Side-chain recognition at a peptidoglycan-binding domain

A surface that mixes greasy side chains with polar groups poses a double problem: a partner must cover the nonpolar parts closely while replacing the hydrogen bonds that the polar parts made with water. The target here, a peptidoglycan-binding domain-containing protein from Virgibacillus, offered such a surface of helices and loops to a 63-residue minibinder of three helices. All structures and binding effects described here came from calculation, not measurement.

Target sequence: KTGNTTVGALIIGLQIELGIPNPVPTFGPATSRKFPGLAKQGKNEKPNNLIKILQGGFWCKGYNPGGFSGNFFEGTEKKVKEFESDVGIEPTGFVDSKLMKAILNTDGFRYNDKYPEYIRGVAFK

Starting binder: MSEKEEEEELSKLFKELKEFPGFGKGILAIILEAVKDGESDEKILAKLKGFLKKKKKKKKKKR

Modelled complex:
Amino acid sequence: KTGNTTVGALIIGLQIELGIPNPVPTFGPATSRKFPGLAKQGKNEKPNNLIKILQGGFWCKGYNPGGFSGNFFEGTEKKVKEFESDVGIEPTGFVDSKLMKAILNTDGFRYNDKYPEYIRGVAFK
Amino acid sequence: MSEKEEEEELSKLFKELKEFPGFGKGILAIILEAVKDGESDEKILAKLKGFLKKKKKKKKKKR
């Protein structure tokens, strides 16, 4: 059962990558402030751990990320747009801190007025 | 075990692990591989605890 420990571990990995000195398994305001955003890479860009963490978050939510390559190409962009549509926002293909927080949460999208239907319909595998 | 209790255990583990050099790289590798392999929360905790034991064992043997 994939659950809070897995998501918490991904958040700690994210905070390590962002250079946060005391990583904790909570996606808080400091994480949001430091998160640079993720978008489709240019063809010569190298894989990176932030994208691997994104792909891990999708895996935990039951979205097939197309792999754990650390590359944000067409496959990952498609999943980002699917997720945006599922939560009721414009499918830009851009992962801002708000979207990343939503992806990295077992209960982060628990029913609220911004993302009500998504939280109720998604389970961690 | 409640979700809050799991978060507290994970926090305590990482507080201990961050005292060791290179913990960030090793920890990230463990986390990403475990997620890729679809491992359970219990397995992930066990791997992190094992990593901590290895670090403590090396420290005890040296110096």

Each candidate carried one or more swaps in the binder and was compared with the working design, the best up to that point.

The first candidate, Leu10→Asp/Phe23→Tyr, was predicted to bind worse and could not be placed reliably on the target. The binder's Leu10 had rested against target Thr5, Gly8, Ile12 and Pro25, and its Phe23 against Ile16 and Pro23. Both swaps brought polar groups to largely nonpolar surfaces, a plausible cost that could not be divided between them.

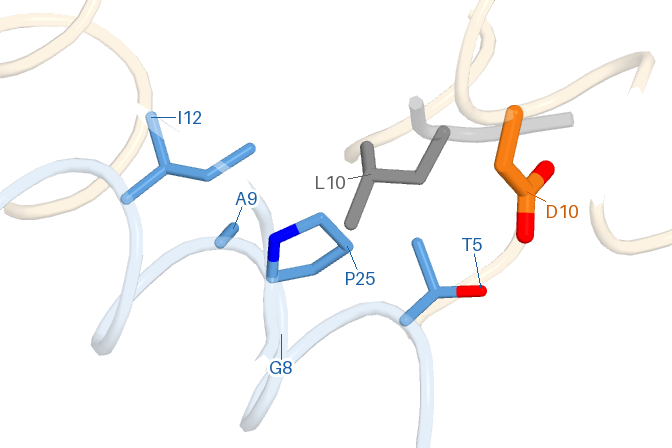
Leu10→Asp laid onto the earlier pose near target Thr5, Ile12 and Pro25, with the old side chain gray, the new one orange and target residues blue. Only one of the repeated predictions is pictured each time, with dashes for its possible hydrogen bonds; the text goes by what most predictions agree on, which may be fewer bonds.

Lys18→Glu/Ile31→Met was disfavored by the calculation, and its binding geometry was uncertain. Lys18 had hydrogen-bonded to target Asn22, while Ile31 had covered target Ala9 and Leu10. Either the charge reversal or the exchange of a branched side chain for a flexible one might have been responsible.

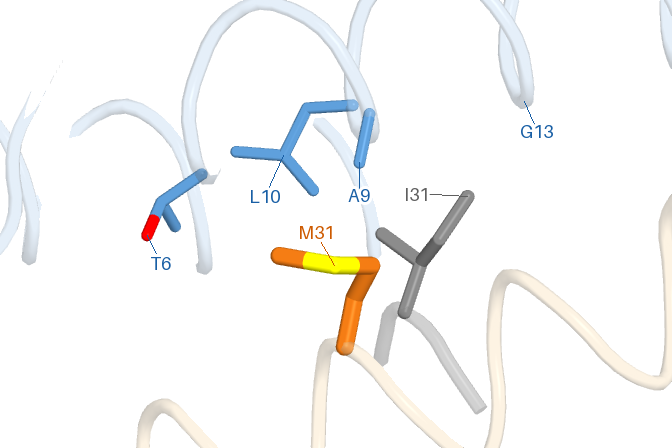
Ile31→Met beside target Ala9 and Leu10.

For Val35→Ile, the predicted effect was positive. In the binder's second helix, valine had contacted target Leu10, Gly56, Trp59 and Phe68. The pose shifted, and isoleucine met Thr6, Leu10, Trp59 and Cys60, suggesting that an extra methylene group fitted this mostly nonpolar patch better. This candidate became the working design.

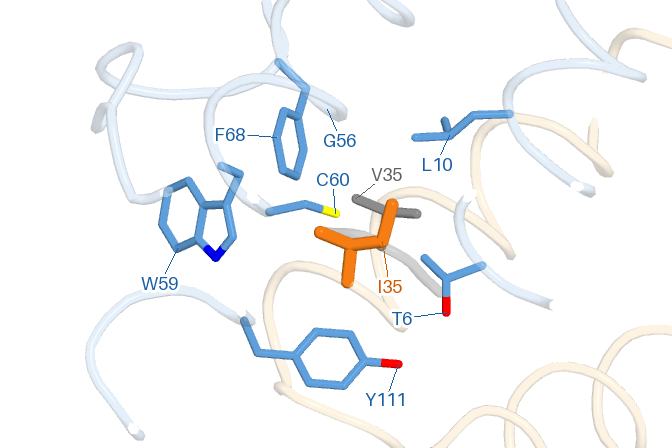
Val35→Ile among target Thr6, Leu10, Trp59 and Cys60.

Glu6→Lys/Ile27→Phe scored above the working design, and both swaps were kept. Position 6 only grazed target Thr5 with either residue. Ile27 had made no lasting contact, but phenylalanine reached target Ala9, Ile12 and Gly13, where small residues leave room for a ring. The binder's Phe14 also gained target Ile16 and Pro23. The added nonpolar contact was the likelier cause, although neither swap was tested alone.

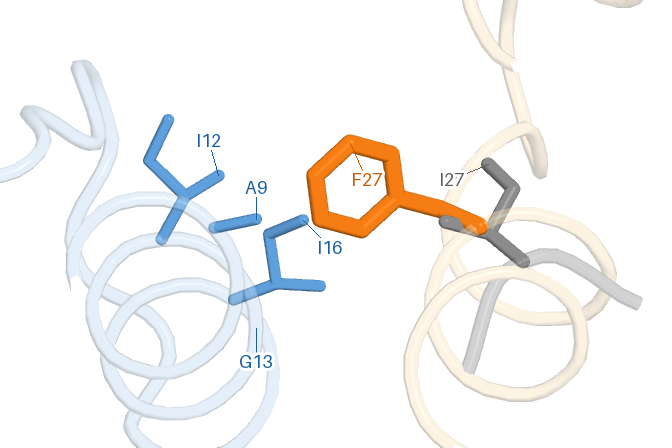
Ile27→Phe beside target Ala9, Ile12 and Gly13.

Glu3→Asp/Phe14→Ala left predicted binding essentially unchanged and was not adopted. In the first helix, the shorter acid lost the hydrogen bond to target Asn4, and alanine kept Ile12 while giving up Ile16 and Pro23. The contacts did not explain why these losses cost so little.

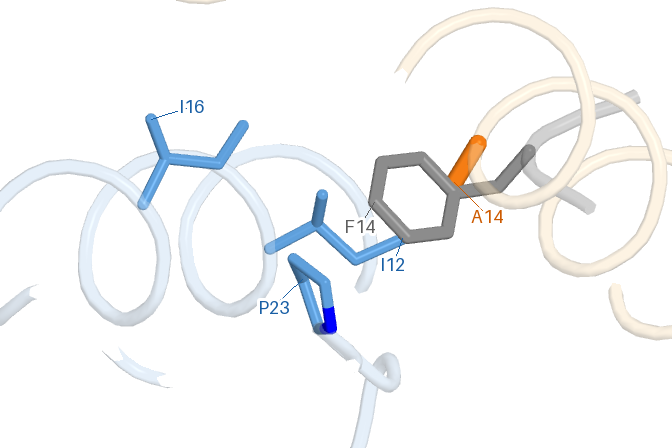
Phe14→Ala facing target Ile12, Ile16 and Pro23.

The calculation disfavored Asp41→Glu. From the third helix, aspartate had hydrogen-bonded to the backbone of target Asn4, Thr5 and Thr6 and to both threonine side chains. These residues begin a helix, where free backbone NH groups suit a carboxylate. Glutamate kept part of this network, but the binder's Ile44 lost target Thr6 and its Glu3 lost the bond to Asn4. The longer side chain probably disturbed the spacing.

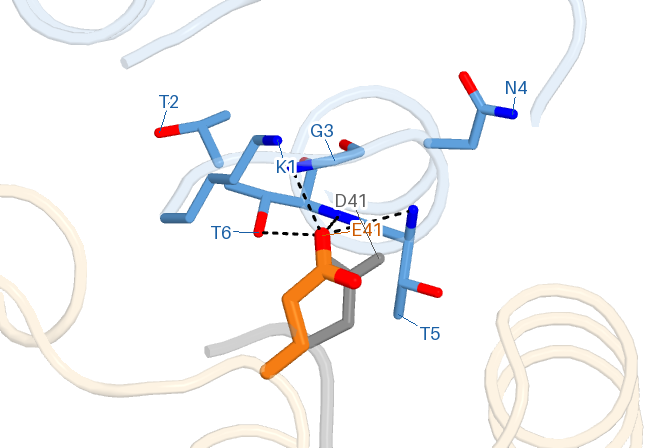
Asp41→Glu beside target Gly3, Asn4, Thr5 and Thr6.

Phe14→Tyr/Asp41→Asn scored far below the working design, with no dependable bound arrangement. Asparagine removed the charge facing the start of the target helix, and tyrosine added a hydroxyl to a ring that had lain against target Ile12, Ile16 and Pro23. Either could have contributed.

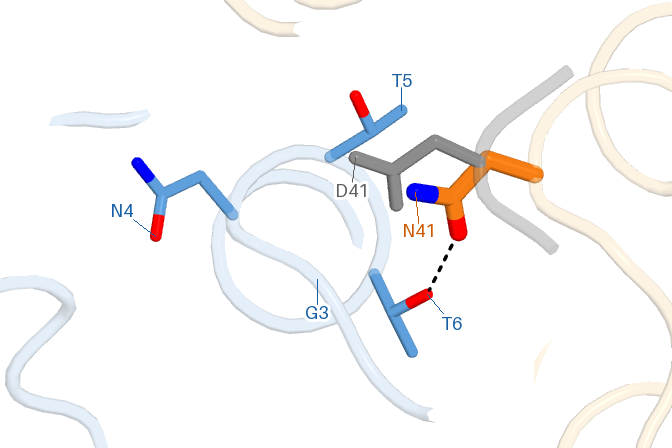
Asp41→Asn near target Gly3, Asn4, Thr5 and Thr6.

With Lys36→Glu/Asp41→Ser, the predicted effect was strongly negative. Serine still touched target Thr5 but made none of aspartate's hydrogen bonds, while Glu36 retained target Phe68 and lost Trp59. New bonds from the binder's Glu3 to target Asn4 and Thr5 evidently did not compensate. The result was consistent with a need for a short carboxylate at position 41, though the other swap may have shared the cost.

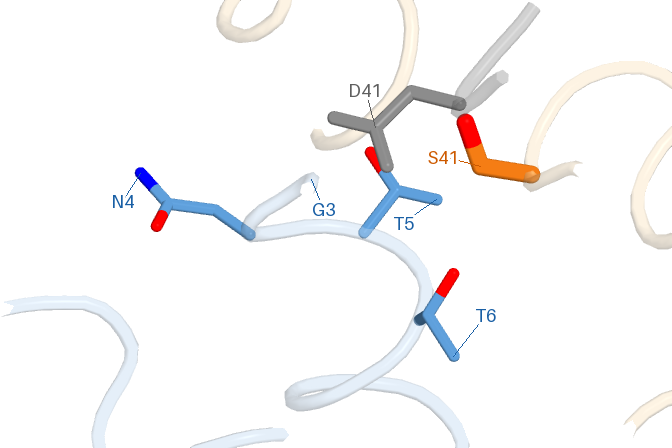
Asp41→Ser near target Asn4, Thr5 and Thr6.

Gly24→His/Leu45→Arg was predicted to bind worse. Histidine made fuller contact with target Ile16, and arginine replaced leucine's nonpolar contact with target Thr5 by a hydrogen bond. Meanwhile the binder's Phe14 moved from Ile16 and Pro23 toward Gly8, Ala9 and Pro25, and its Leu10 lost Ile12. This rearrangement may have outweighed the gains.

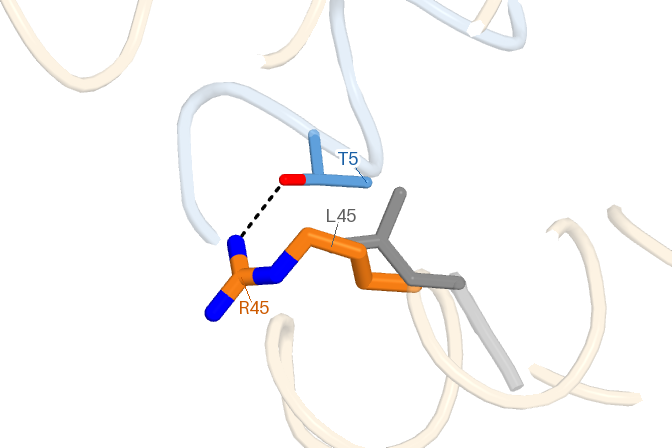
Leu45→Arg beside target Thr5.

Ile30→Val/Lys55→Arg fell below the working design in the calculation. Neither position held a persistent contact with the target before or after, and the binder's Asp41 even gained a bond to the backbone of target Gly3. The interface offered no explanation.

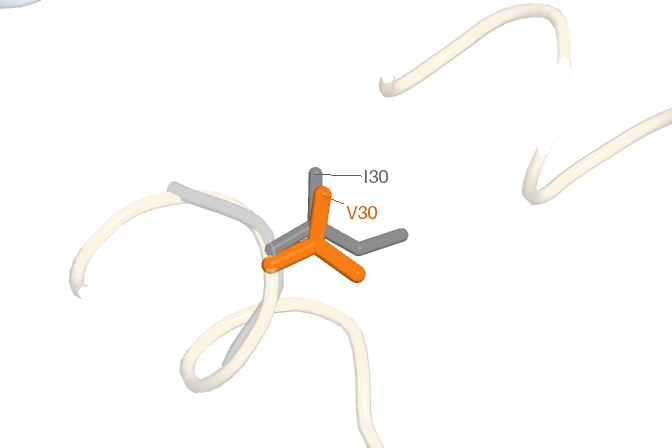
Ile30→Val, with no target residue close enough to be drawn.

The calculation heavily disfavored Lys6→Ala/Leu32→Pro and found no trustworthy placement for it. Lys6 had only brushed target Thr5, whereas Leu32 had lain against Lys52 and Phe68. Proline lacks a backbone NH and tends to break helices, so damage to the binder's second helix was the more plausible cause.

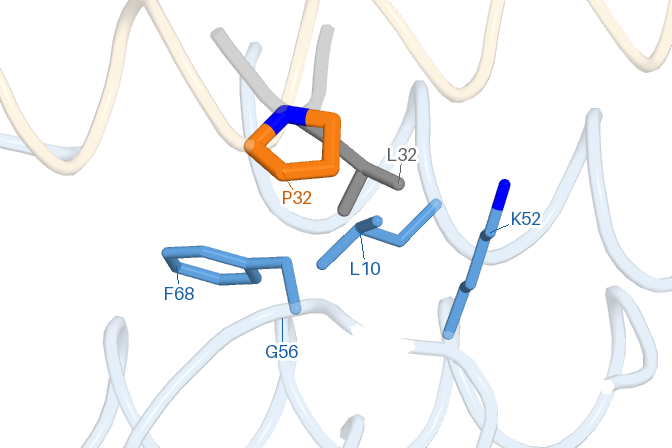
Leu32→Pro near target Lys52 and Phe68.

Glu7→Met/Gly38→Asp was predicted to bind far better. Glu7 had scarcely reached target Thr5, but methionine lay against Asn4, Thr5 and Pro25. In the loop after the second helix, glycine had only skimmed target Lys1, whereas aspartate hydrogen-bonded to Trp59, whose indole NH is a natural donor. The binder's Ile35 also regained target Gly56, although Glu3 lost its bond to Asn4. Both new side chains plausibly helped, and the pair entered the working design.

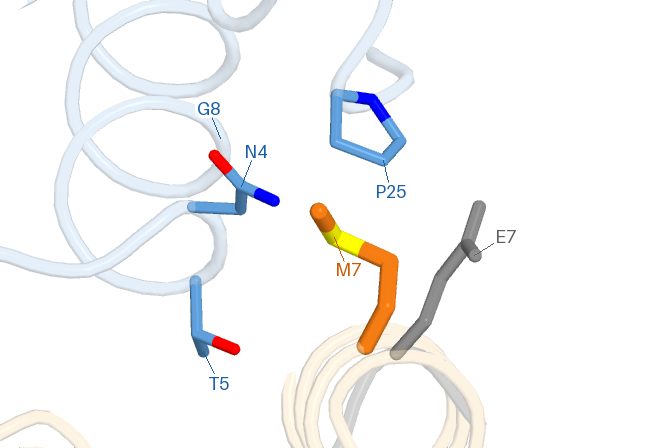
Glu7→Met beside target Asn4, Thr5 and Pro25.

For Phe14→Ala/Ala34→Val, the predicted effect was negative. Alanine again surrendered target Ile16 and Pro23, and position 34 stayed clear of the target. The binder's Asp38 lost its bond to Trp59, though Lys18 gained bonds to target Pro21 and Asn22. Since Phe14→Ala had been tolerated in an earlier pairing, the missing ring was not a sufficient explanation; the valine or the changed background may have mattered.

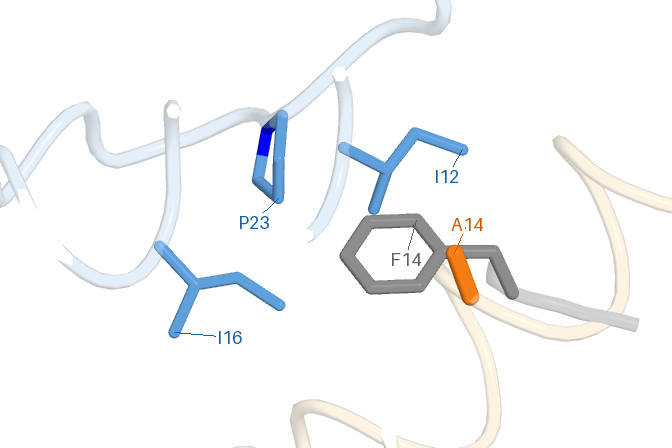
Phe14→Ala near target Ile12, Ile16 and Pro23.

Asp38→Glu scored below the working design. Glutamate lost the hydrogen bond to target Trp59 and made only glancing contact with it and Lys1. With the charge unchanged, this lone swap suggested that the position of the carboxylate mattered.

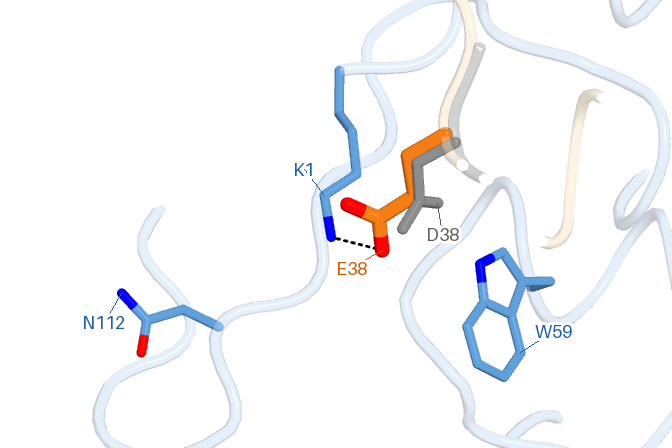
Asp38→Glu near target Lys1 and Trp59.

Asp38→Ser/Ser40→Thr was predicted to bind much worse. Serine, short and neutral, failed to bond to target Trp59, and threonine added only a faint contact with target Lys1. The lost bond probably contributed, but a change in the shape of the binder's loop could not be excluded.

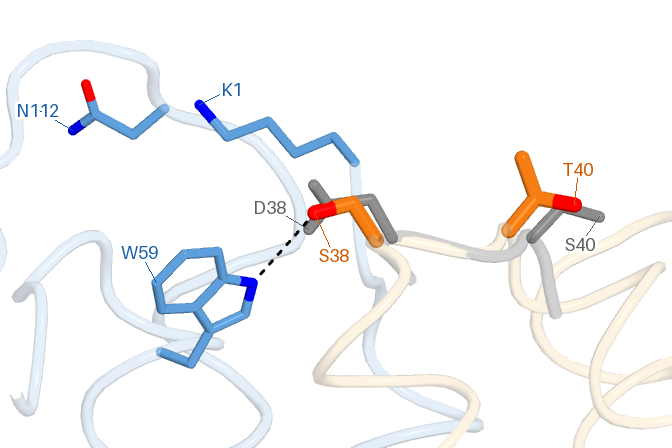
Asp38→Ser/Ser40→Thr near target Lys1 and Trp59.

Glu3→Lys/Asp38→Asn was disfavored by the calculation. Asparagine preserved the hydrogen bond to target Trp59, and lysine settled against target Asn4, while the binder's Lys6 lost Thr5 and its Leu28 lost Glu17. A neutral acceptor may have been a weaker partner than aspartate, but the charge reversal at position 3 could also have been responsible.

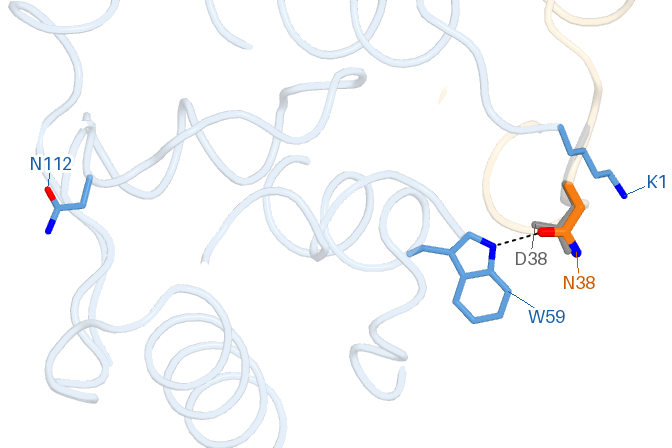
Asp38→Asn near target Lys1 and Trp59.

The best design overall therefore carried Glu6→Lys/Glu7→Met/Ile27→Phe/Val35→Ile/Gly38→Asp. It was predicted to bind far better than the starting binder, through a confidently modelled interface.

Final binder: MSEKEKMEELSKLFKELKEFPGFGKGFLAIILEAIKDDESDEKILAKLKGFLKKKKKKKKKKR

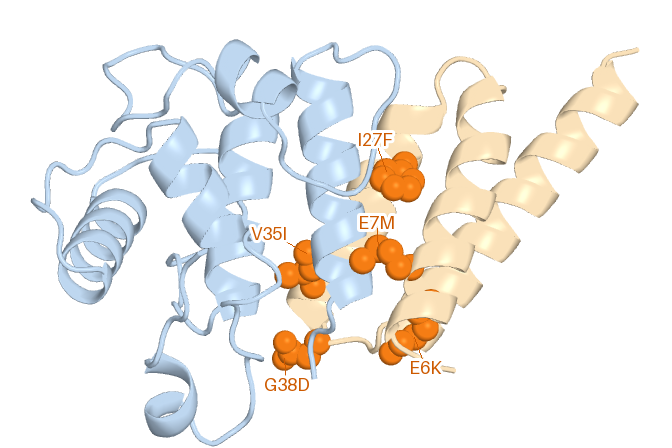
The final complex, with the target pale blue, the binder pale orange and the side chains that differ from the start as orange spheres.

The predictions favored a broad nonpolar face on the binder. Met7, Leu10, Phe14, Phe23, Phe27 and Ile31 covered the target helix from Asn4 to Ile16 and the nearby prolines, although the ring at position 14 was dispensable in one setting. Leu28 and Leu32 reached target Ile53 and Lys52, and isoleucine was preferred to valine at position 35, beside target Trp59 and Cys60.

They also favored two precisely placed short carboxylates: the binder's Asp41 at the start of the target helix, and its Asp38 at target Trp59. Lengthening either to glutamate was unfavorable on its own. On the less direct evidence of paired swaps, the changes to avoid were neutral replacements for these aspartates, polar groups in the nonpolar face, and proline within the second helix.